# Nanobody variants against a DUF493 domain-containing protein

This site on a DUF493 domain-containing protein from Calditrichota poses a mixed chemical problem. Hydrophobic side chains from a helix and neighbouring strands lie among charged residues and exposed backbone, so a binder must cover nonpolar surface without stranding polar groups. All structures and binding outcomes here are computed from models, not measured.

Target sequence: MYKPEKIMIRLNNFMPNIEYPLQWKYSIIGRSLERIDKAVREVVDREYTLQFSHISSRGTYQSFILLVEVESEEMRESIFYDLKKHRDILHVL

Starting nanobody sequence: QVQLVETGGGLVQAGGSLRLSCAASGNIFRILFNGWYRQAPGKQRELVAAITDSGDPQYADSVQGRFTISRDNAKNAVYLQMNSLTPEDTAVYFCNALIELRSGRRRQSVYWGQGTQVTVSS

A model of the two together, with the target as the first chain:
């Protein structure tokens, strides 16, 4: 059921001209601003900003946009992966 | 340092209104986000209202149409007008903020107030 290489190959074909460094946006969902910010501080060791995006209908979850300057694809993917595995991050894009 | 102080809680009869205030003090450049959270006994904390320095206010479904969040940037204050209160609104209400400081190593920091009790009697 897992086919990540096919999906990644198709997505990569639509992004041929990424030049680093650039400001990158991650969409992050968690239970509170405090937990999200703590998680980001544990993953990112440089300046970043958070921007509020949405509240869930019951108020249990909130989404924020993380903006951070990334210097390479490797850094960009490392941040994503570390956020995705963090216990206080429900979802990251 | 920054401090957030909530005021305006108290006891009110069902159907009544209360206005909560949260004032921030300190070396503040701007407040990027304000949220009102609440926590009732035995329940998880929930965000009920949120507002940004540039965005529209947002509300949880349970308070939509009854609560209004607003801000006064000159006073670094955020308010929660709570109308048509019911006993289910009984909780400790906490003010939260993402604040950009005029100086310091990080551009943004998260702050919480101490909480203010709201009790709605039937």
């Amino acid at each position: 059921m897992y086919k990540p290489e096919k999906i990644m190959i198709r997505l990569n074909n639509f992004m041929p001209n990424i030049e680093y460094p650039l400001q990158w946006k991650y969409s992050i969902i968690g239970r509170s601003l405090e937990r999200i910010d703590k998680a980001v501080r544990e993953v990112v060791d440089r300046e970043y900003t958070l921007q509020f995006s949405h509240i869930s209908s019951r108020g249990t979850y909130q989404s924020f946009i993380l903006l951070v300057e990334v210097e390479s694809e490797e850094m960009r993917e490392s941040i994503f992966y570390d956020l995705k595995k963090h216990r206080d991050i429900l979802h990251v894009l | 340092q920054v401090q957030l102080v909530e005021t305006g809680g108290g006891l009110v009869q069902a159907g009544g209104s209360l206005r909560l205030s949260c004032a921030a003090s300190g070396n503040i450049f701007r407040i990027l986000f304000n949220g009102w959270y609440r926590q009732a006994p035995g329940k998880q904390r929930e965000l009920v209202a949120a507002i940004t320095d540039s965005g529209d206010p947002q509300y949880a479904d349970s308070v939509q149409g009854r609560f209004t969040i607003s801000r006064d940037n000159a006073k670094n204050a955020v308010y929660l007008q709570m109308n048509s209160l019911t006993p289910e609104d009984t909780a400790v209400y906490f003010c939260n903020a993402l604040i950009e400081l005029r100086s310091g190593r990080r551009r943004q920091s998260v702050y919480w107030g101490q909480g203010t009790q709201v009790t709605v009697s039937s």

Numbering is sequential along each chain rather than by an antibody scheme. Target residues are labelled as such, and all others belong to the binder.

1. The predicted grip of the F33I variant loosens greatly. In the starting design, F33 in CDR1 rests against target L33, F52 and F64, whereas the variant has no reliable bound arrangement. The smaller, branched isoleucine probably cannot fill this hydrophobic patch as the ring does.

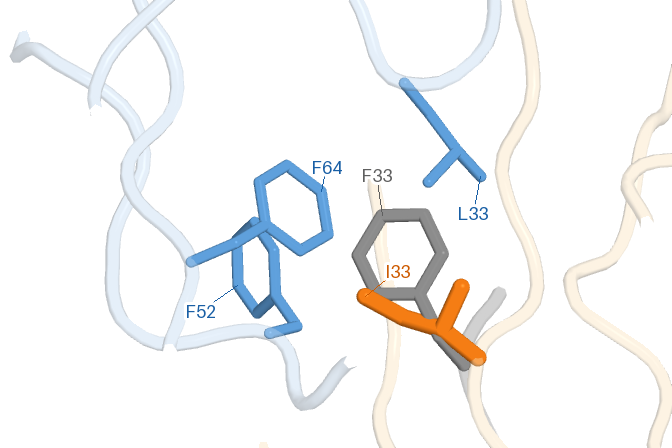
F33I with target L33, F52 and F64, showing the old side chain in gray, the new in orange and target residues in blue. Each close-up shows one of several predicted models, with close polar atoms joined by dashes; the discussion ignores those that don't recur across predictions.

2. Q58Y with R106H looks like a major downgrade in the model. Q58 in CDR2 lies against target F52 and I55 and hydrogen-bonds to the backbone of target S53 and I55, while R106 in CDR3 sits against the like-charged target R41. The variant cannot be placed with confidence. Losing the glutamine's hydrogen bonds may outweigh any relief of repulsion, but the two effects are not separated.

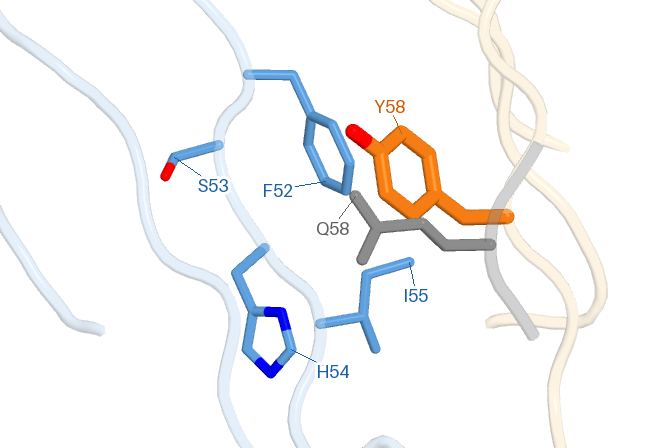
Q58Y with target F52, S53, H54 and I55.

3. For N96S with L98F, predicted binding deteriorates sharply. In CDR3, N96 grazes target L33 and L98 meets target L50, but no dependable complex emerges after mutation. The ring may crowd the interface, although the serine could also be responsible.

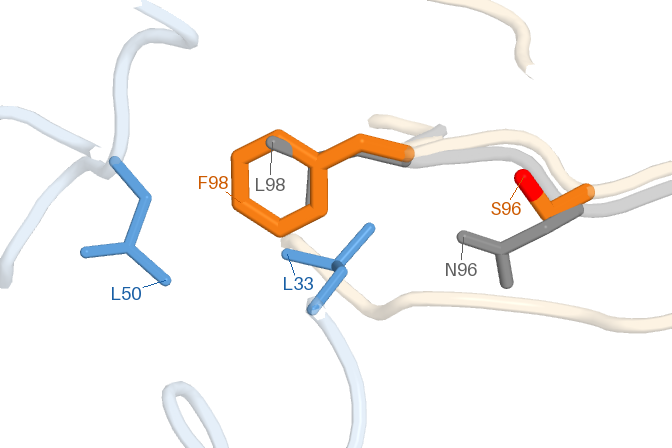
L98F and N96S laid onto the earlier design's pose, with target L33 and L50.

4. Bearing R107P, the binder is expected to bind less strongly. R107 in CDR3 only brushes target E47, yet the variant's placement becomes uncertain. Proline restricts the backbone and removes its amide hydrogen, which may disturb the loop.

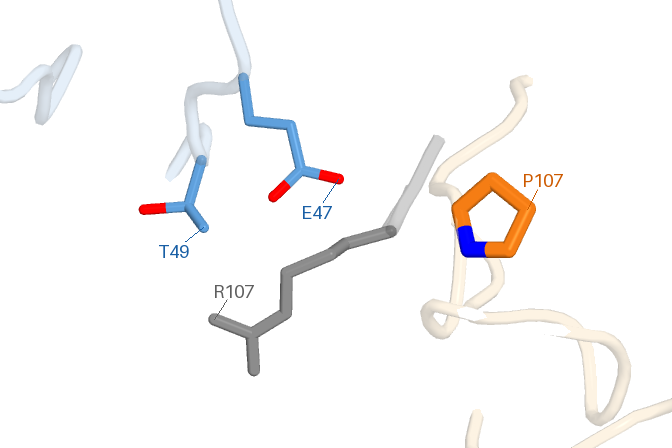
R107P with target E47 and T49.

5. The F33G variant is modelled as a far weaker binder than the starting design. Glycine removes the side chain that meets target L33, F52 and F64, and no convincing binding mode remains. An unfilled hydrophobic space and a looser CDR1 are plausible causes.

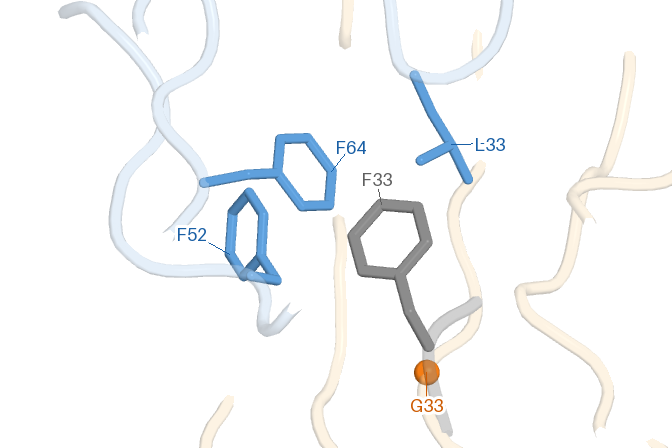
F33G laid onto the earlier design's pose, with target L33, F52 and F64.

6. With A50W and R107H, the computed grip loosens greatly. A50 in CDR2 sits against target F52 and R107 skims target E47, while the new residues cannot be reliably located. Tryptophan may be too large for the space, though its effect is not isolated.

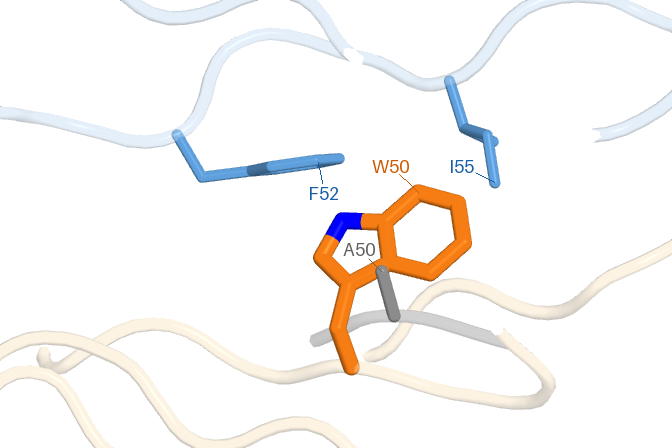
A50W with target F52 and I55.

7. Y59L is predicted to be a large downgrade. Y59 in CDR2 makes only marginal contact with target I55, which does not explain why the variant lacks a settled position. The starting design remains the best design so far.

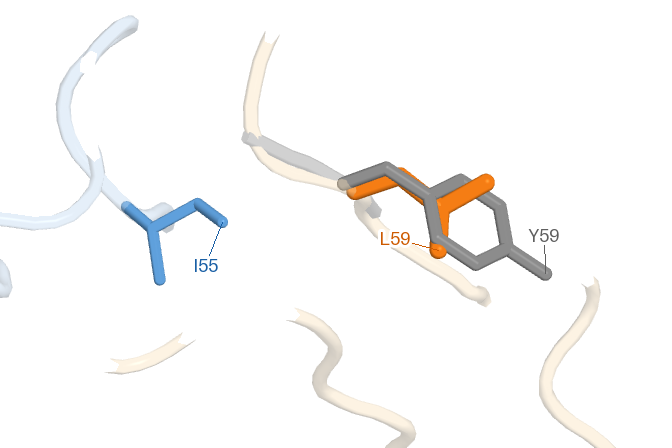
Y59L with target I55.

8. For L98I, predicted binding improves, and the mutation is carried forward. Leucine contacts target L50, whereas isoleucine also reaches target L33 and F64, suggesting that branching nearer the backbone fits this patch better. In the framework, R45 gains a salt bridge with target E34 and L47 meets target F52, while V110 in CDR3 loses contact with target E34.

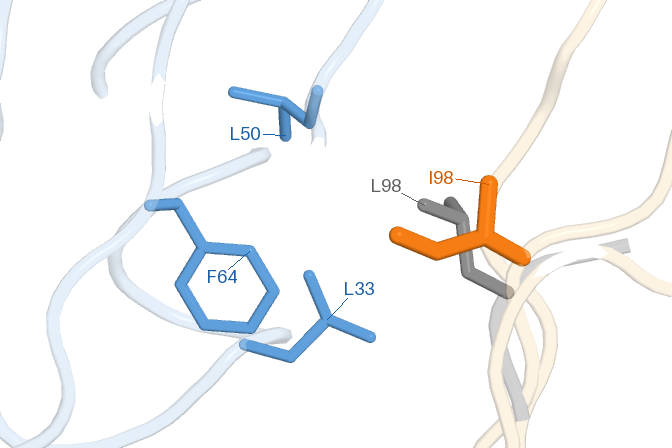
L98I with target L33, L50 and F64.

9. Bearing N96T, the binder is expected to bind more strongly, and this mutation is also kept. Asparagine and threonine both only graze target L33 at this stage, so the contacts leave the gain unexplained.

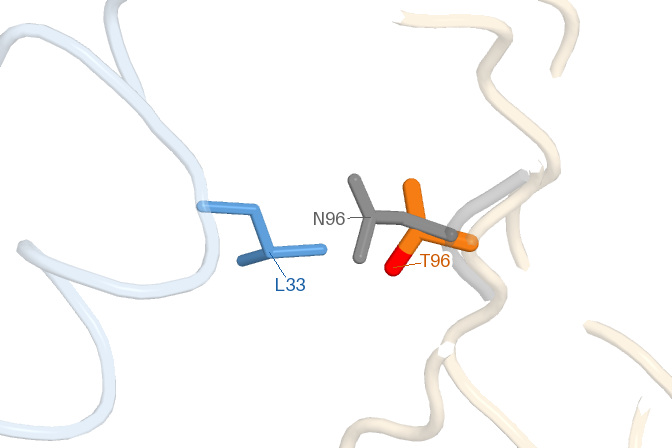
N96T with target L33.

10. The A50L variant is modelled as far weaker than the best design so far. Alanine's methyl group fits against target F52, but leucine yields no trustworthy complex. As with the tryptophan variant, the likely problem is too much bulk.

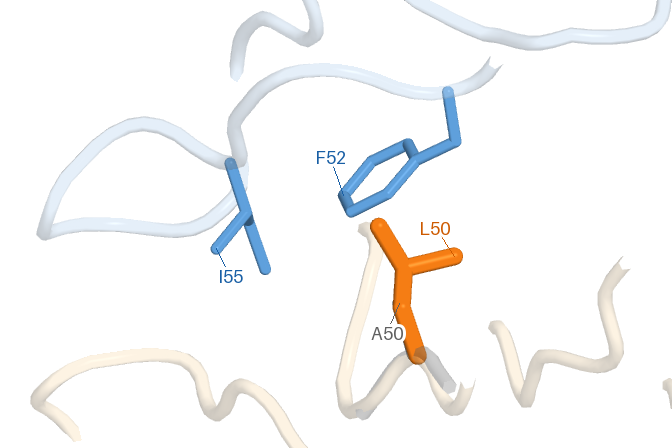
A50L laid onto the earlier design's pose, with target F52 and I55.

11. With E100R and Q108T in CDR3, the predicted grip tightens, and both are retained. T108 preserves the glutamine's contact with target T49 and its hydrogen bond to the backbone of target L50, and adds a bond between its own backbone and that of target Y48. Position 100 has no persistent partner before or after. Elsewhere, R105 gains a salt bridge with target E47, Y37 reaches target L33, and F33 loses contact with target F64. Closer pairing with the target strand may help, but neither mutation can be credited alone.

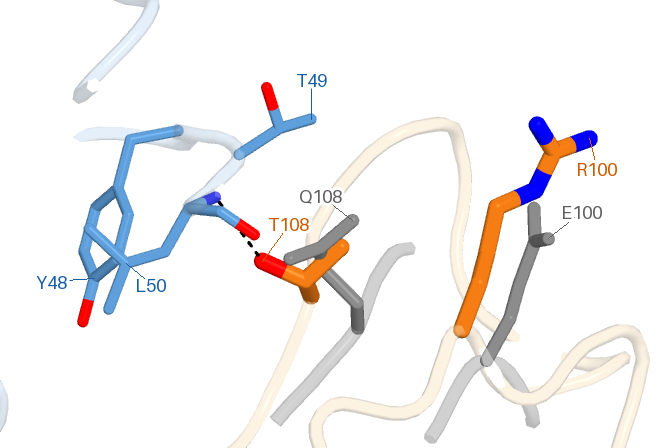
Q108T and E100R with target Y48, T49 and L50.

12. S54D with D56S looks about neutral in the model and is not kept. The pair moves a negative charge within CDR2, between positions that have no lasting target contact in either design.

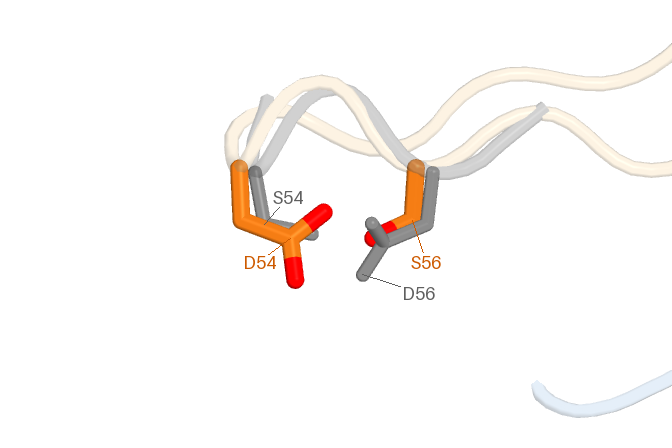
S54D and D56S, with no target residue close enough to draw.

13. For S54D alone, predicted binding holds roughly steady, so serine stays. Neither residue engages the target consistently, and the added charge probably faces solvent.

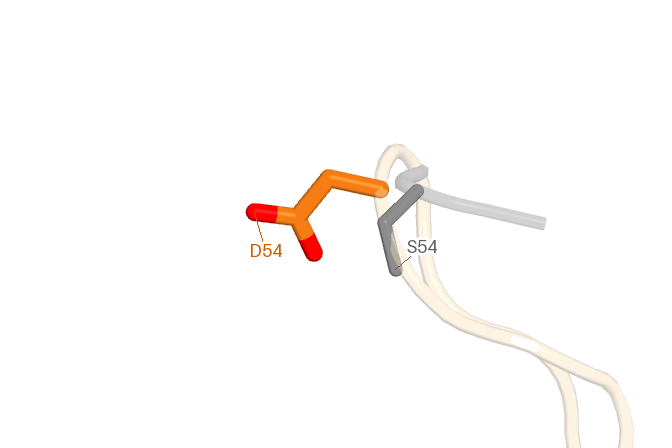
S54D, with no target residue near enough to show.

14. Bearing D56S alone, the binder is expected to bind with much the same strength, and aspartate stays. Neither side chain has a regular target partner. The two single mutations thus suggest that their combination hides no opposing effects.

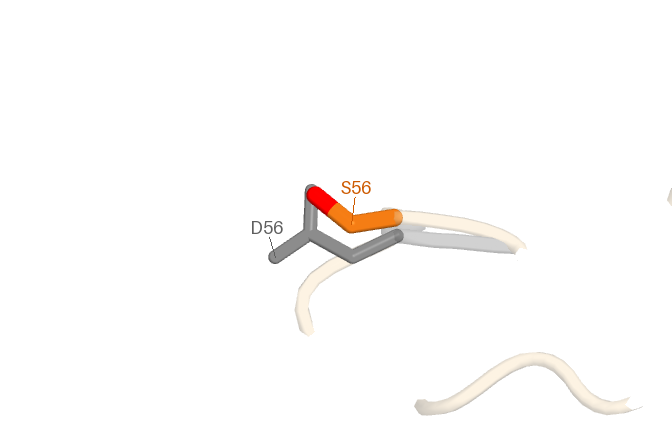
D56S, with no target residue within drawing range.

15. The variant with S54D and P57T is modelled as about equal to the best design so far and is set aside. Both CDR2 positions lack sustained target contact before and after, which may explain why even replacing proline is tolerated.

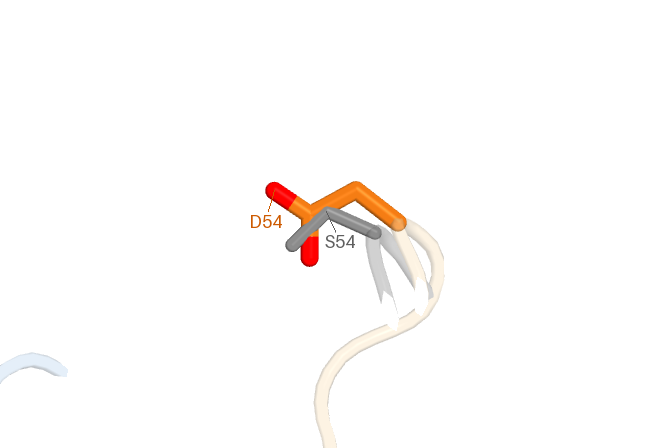
S54D, with no target residue close enough to appear.

16. With R105N and R107S in CDR3, the computed grip tightens, and both are carried forward. Both arginines contact target E47, with R105 forming a salt bridge. N105 has no stable partner, but S107 lies against target Y48 and hydrogen-bonds to its backbone. R106 takes over contact with target E47, and R100 gains a hydrogen bond to target T49. The loop appears to fit the strand better, although the share of each mutation is unknown.

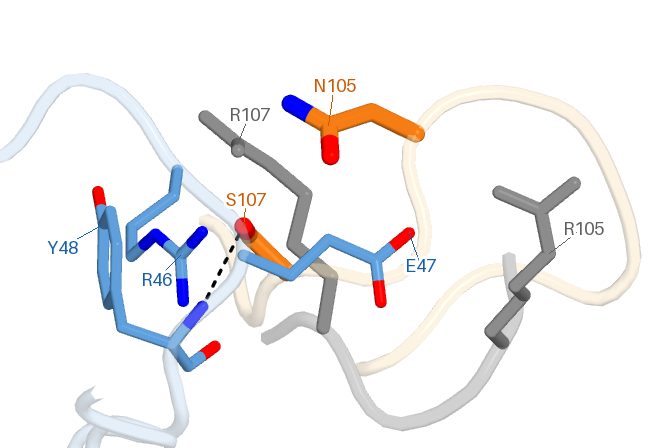
R107S and R105N with target R46, E47 and Y48.

17. F33N is predicted to be a severe downgrade and is discarded. F33 covers target L33 and F52, whereas the asparagine variant has no well-defined placement. A small polar amide is presumably a poor substitute for the ring, consistent with the isoleucine and glycine results.

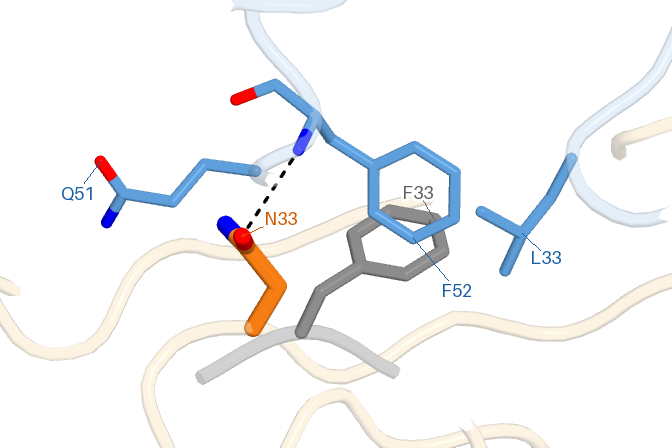
F33N with target L33, Q51 and F52.

18. For T108I, predicted binding deteriorates sharply, so threonine stays. Isoleucine touches target Y48 and T49 but loses the hydrogen bonds to the backbone of target Y48 and L50. S107 also loses its bond to target Y48, R106 leaves target E47, and Y37 leaves target L33. New contacts of F33 with target F64 and E46 with target G59 evidently do not compensate. Because glutamine and threonine both bond to target L50, a polar side chain here probably helps align CDR3 with the strand.

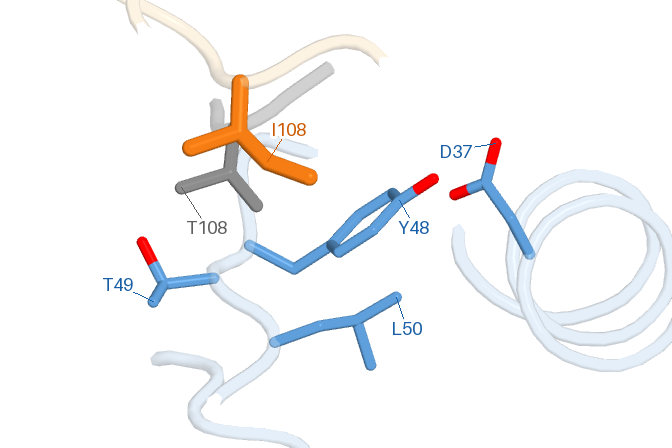
T108I with target D37, Y48, T49 and L50.

The best design overall is variant 16, which carries N96T, L98I, E100R, R105N, R107S and Q108T. It is predicted to bind far better than the starting design, and its interface is modelled with confidence.

Final sequence: QVQLVETGGGLVQAGGSLRLSCAASGNIFRILFNGWYRQAPGKQRELVAAITDSGDPQYADSVQGRFTISRDNAKNAVYLQMNSLTPEDTAVYFCTAIIRLRSGNRSTSVYWGQGTQVTVSS

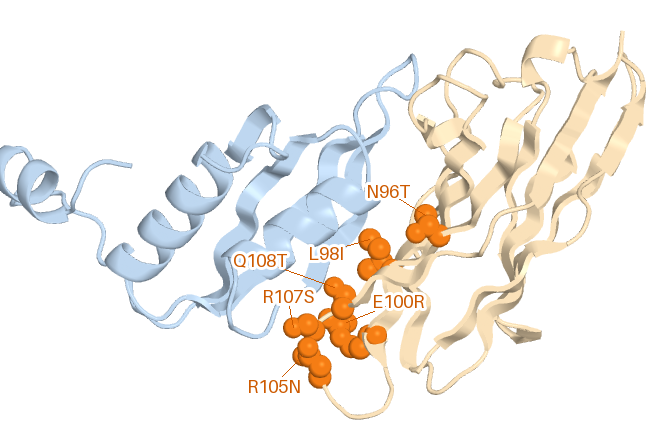
The final complex, with the target in pale blue, the binder in pale orange and side chains that differ from the start as orange spheres.

The predictions favor closely fitted nonpolar side chains over target L33, L50, F52 and F64: an aromatic ring at binder position 33, isoleucine at 98 and a small alanine at 50. Threonine is preferred to asparagine at 96, beside target L33. Along target Y48 to L50, they favor small polar residues that hydrogen-bond to exposed backbone, namely T108 and, with less certainty, S107. Nearby, R100 bonds to target T49 and R106 pairs with target E47.

The favored design also keeps Q58 bonded to the backbone of target S53 and I55, along with framework contacts from Y37, R45, L47, D61 and W112, although none of these is tested alone. Positions 54, 56 and 57 tolerate the mutations tried. The predictions argue against replacing F33 with smaller residues, adding bulk at 50, and placing leucine at 59, proline at 107 or a nonpolar side chain such as isoleucine at 108.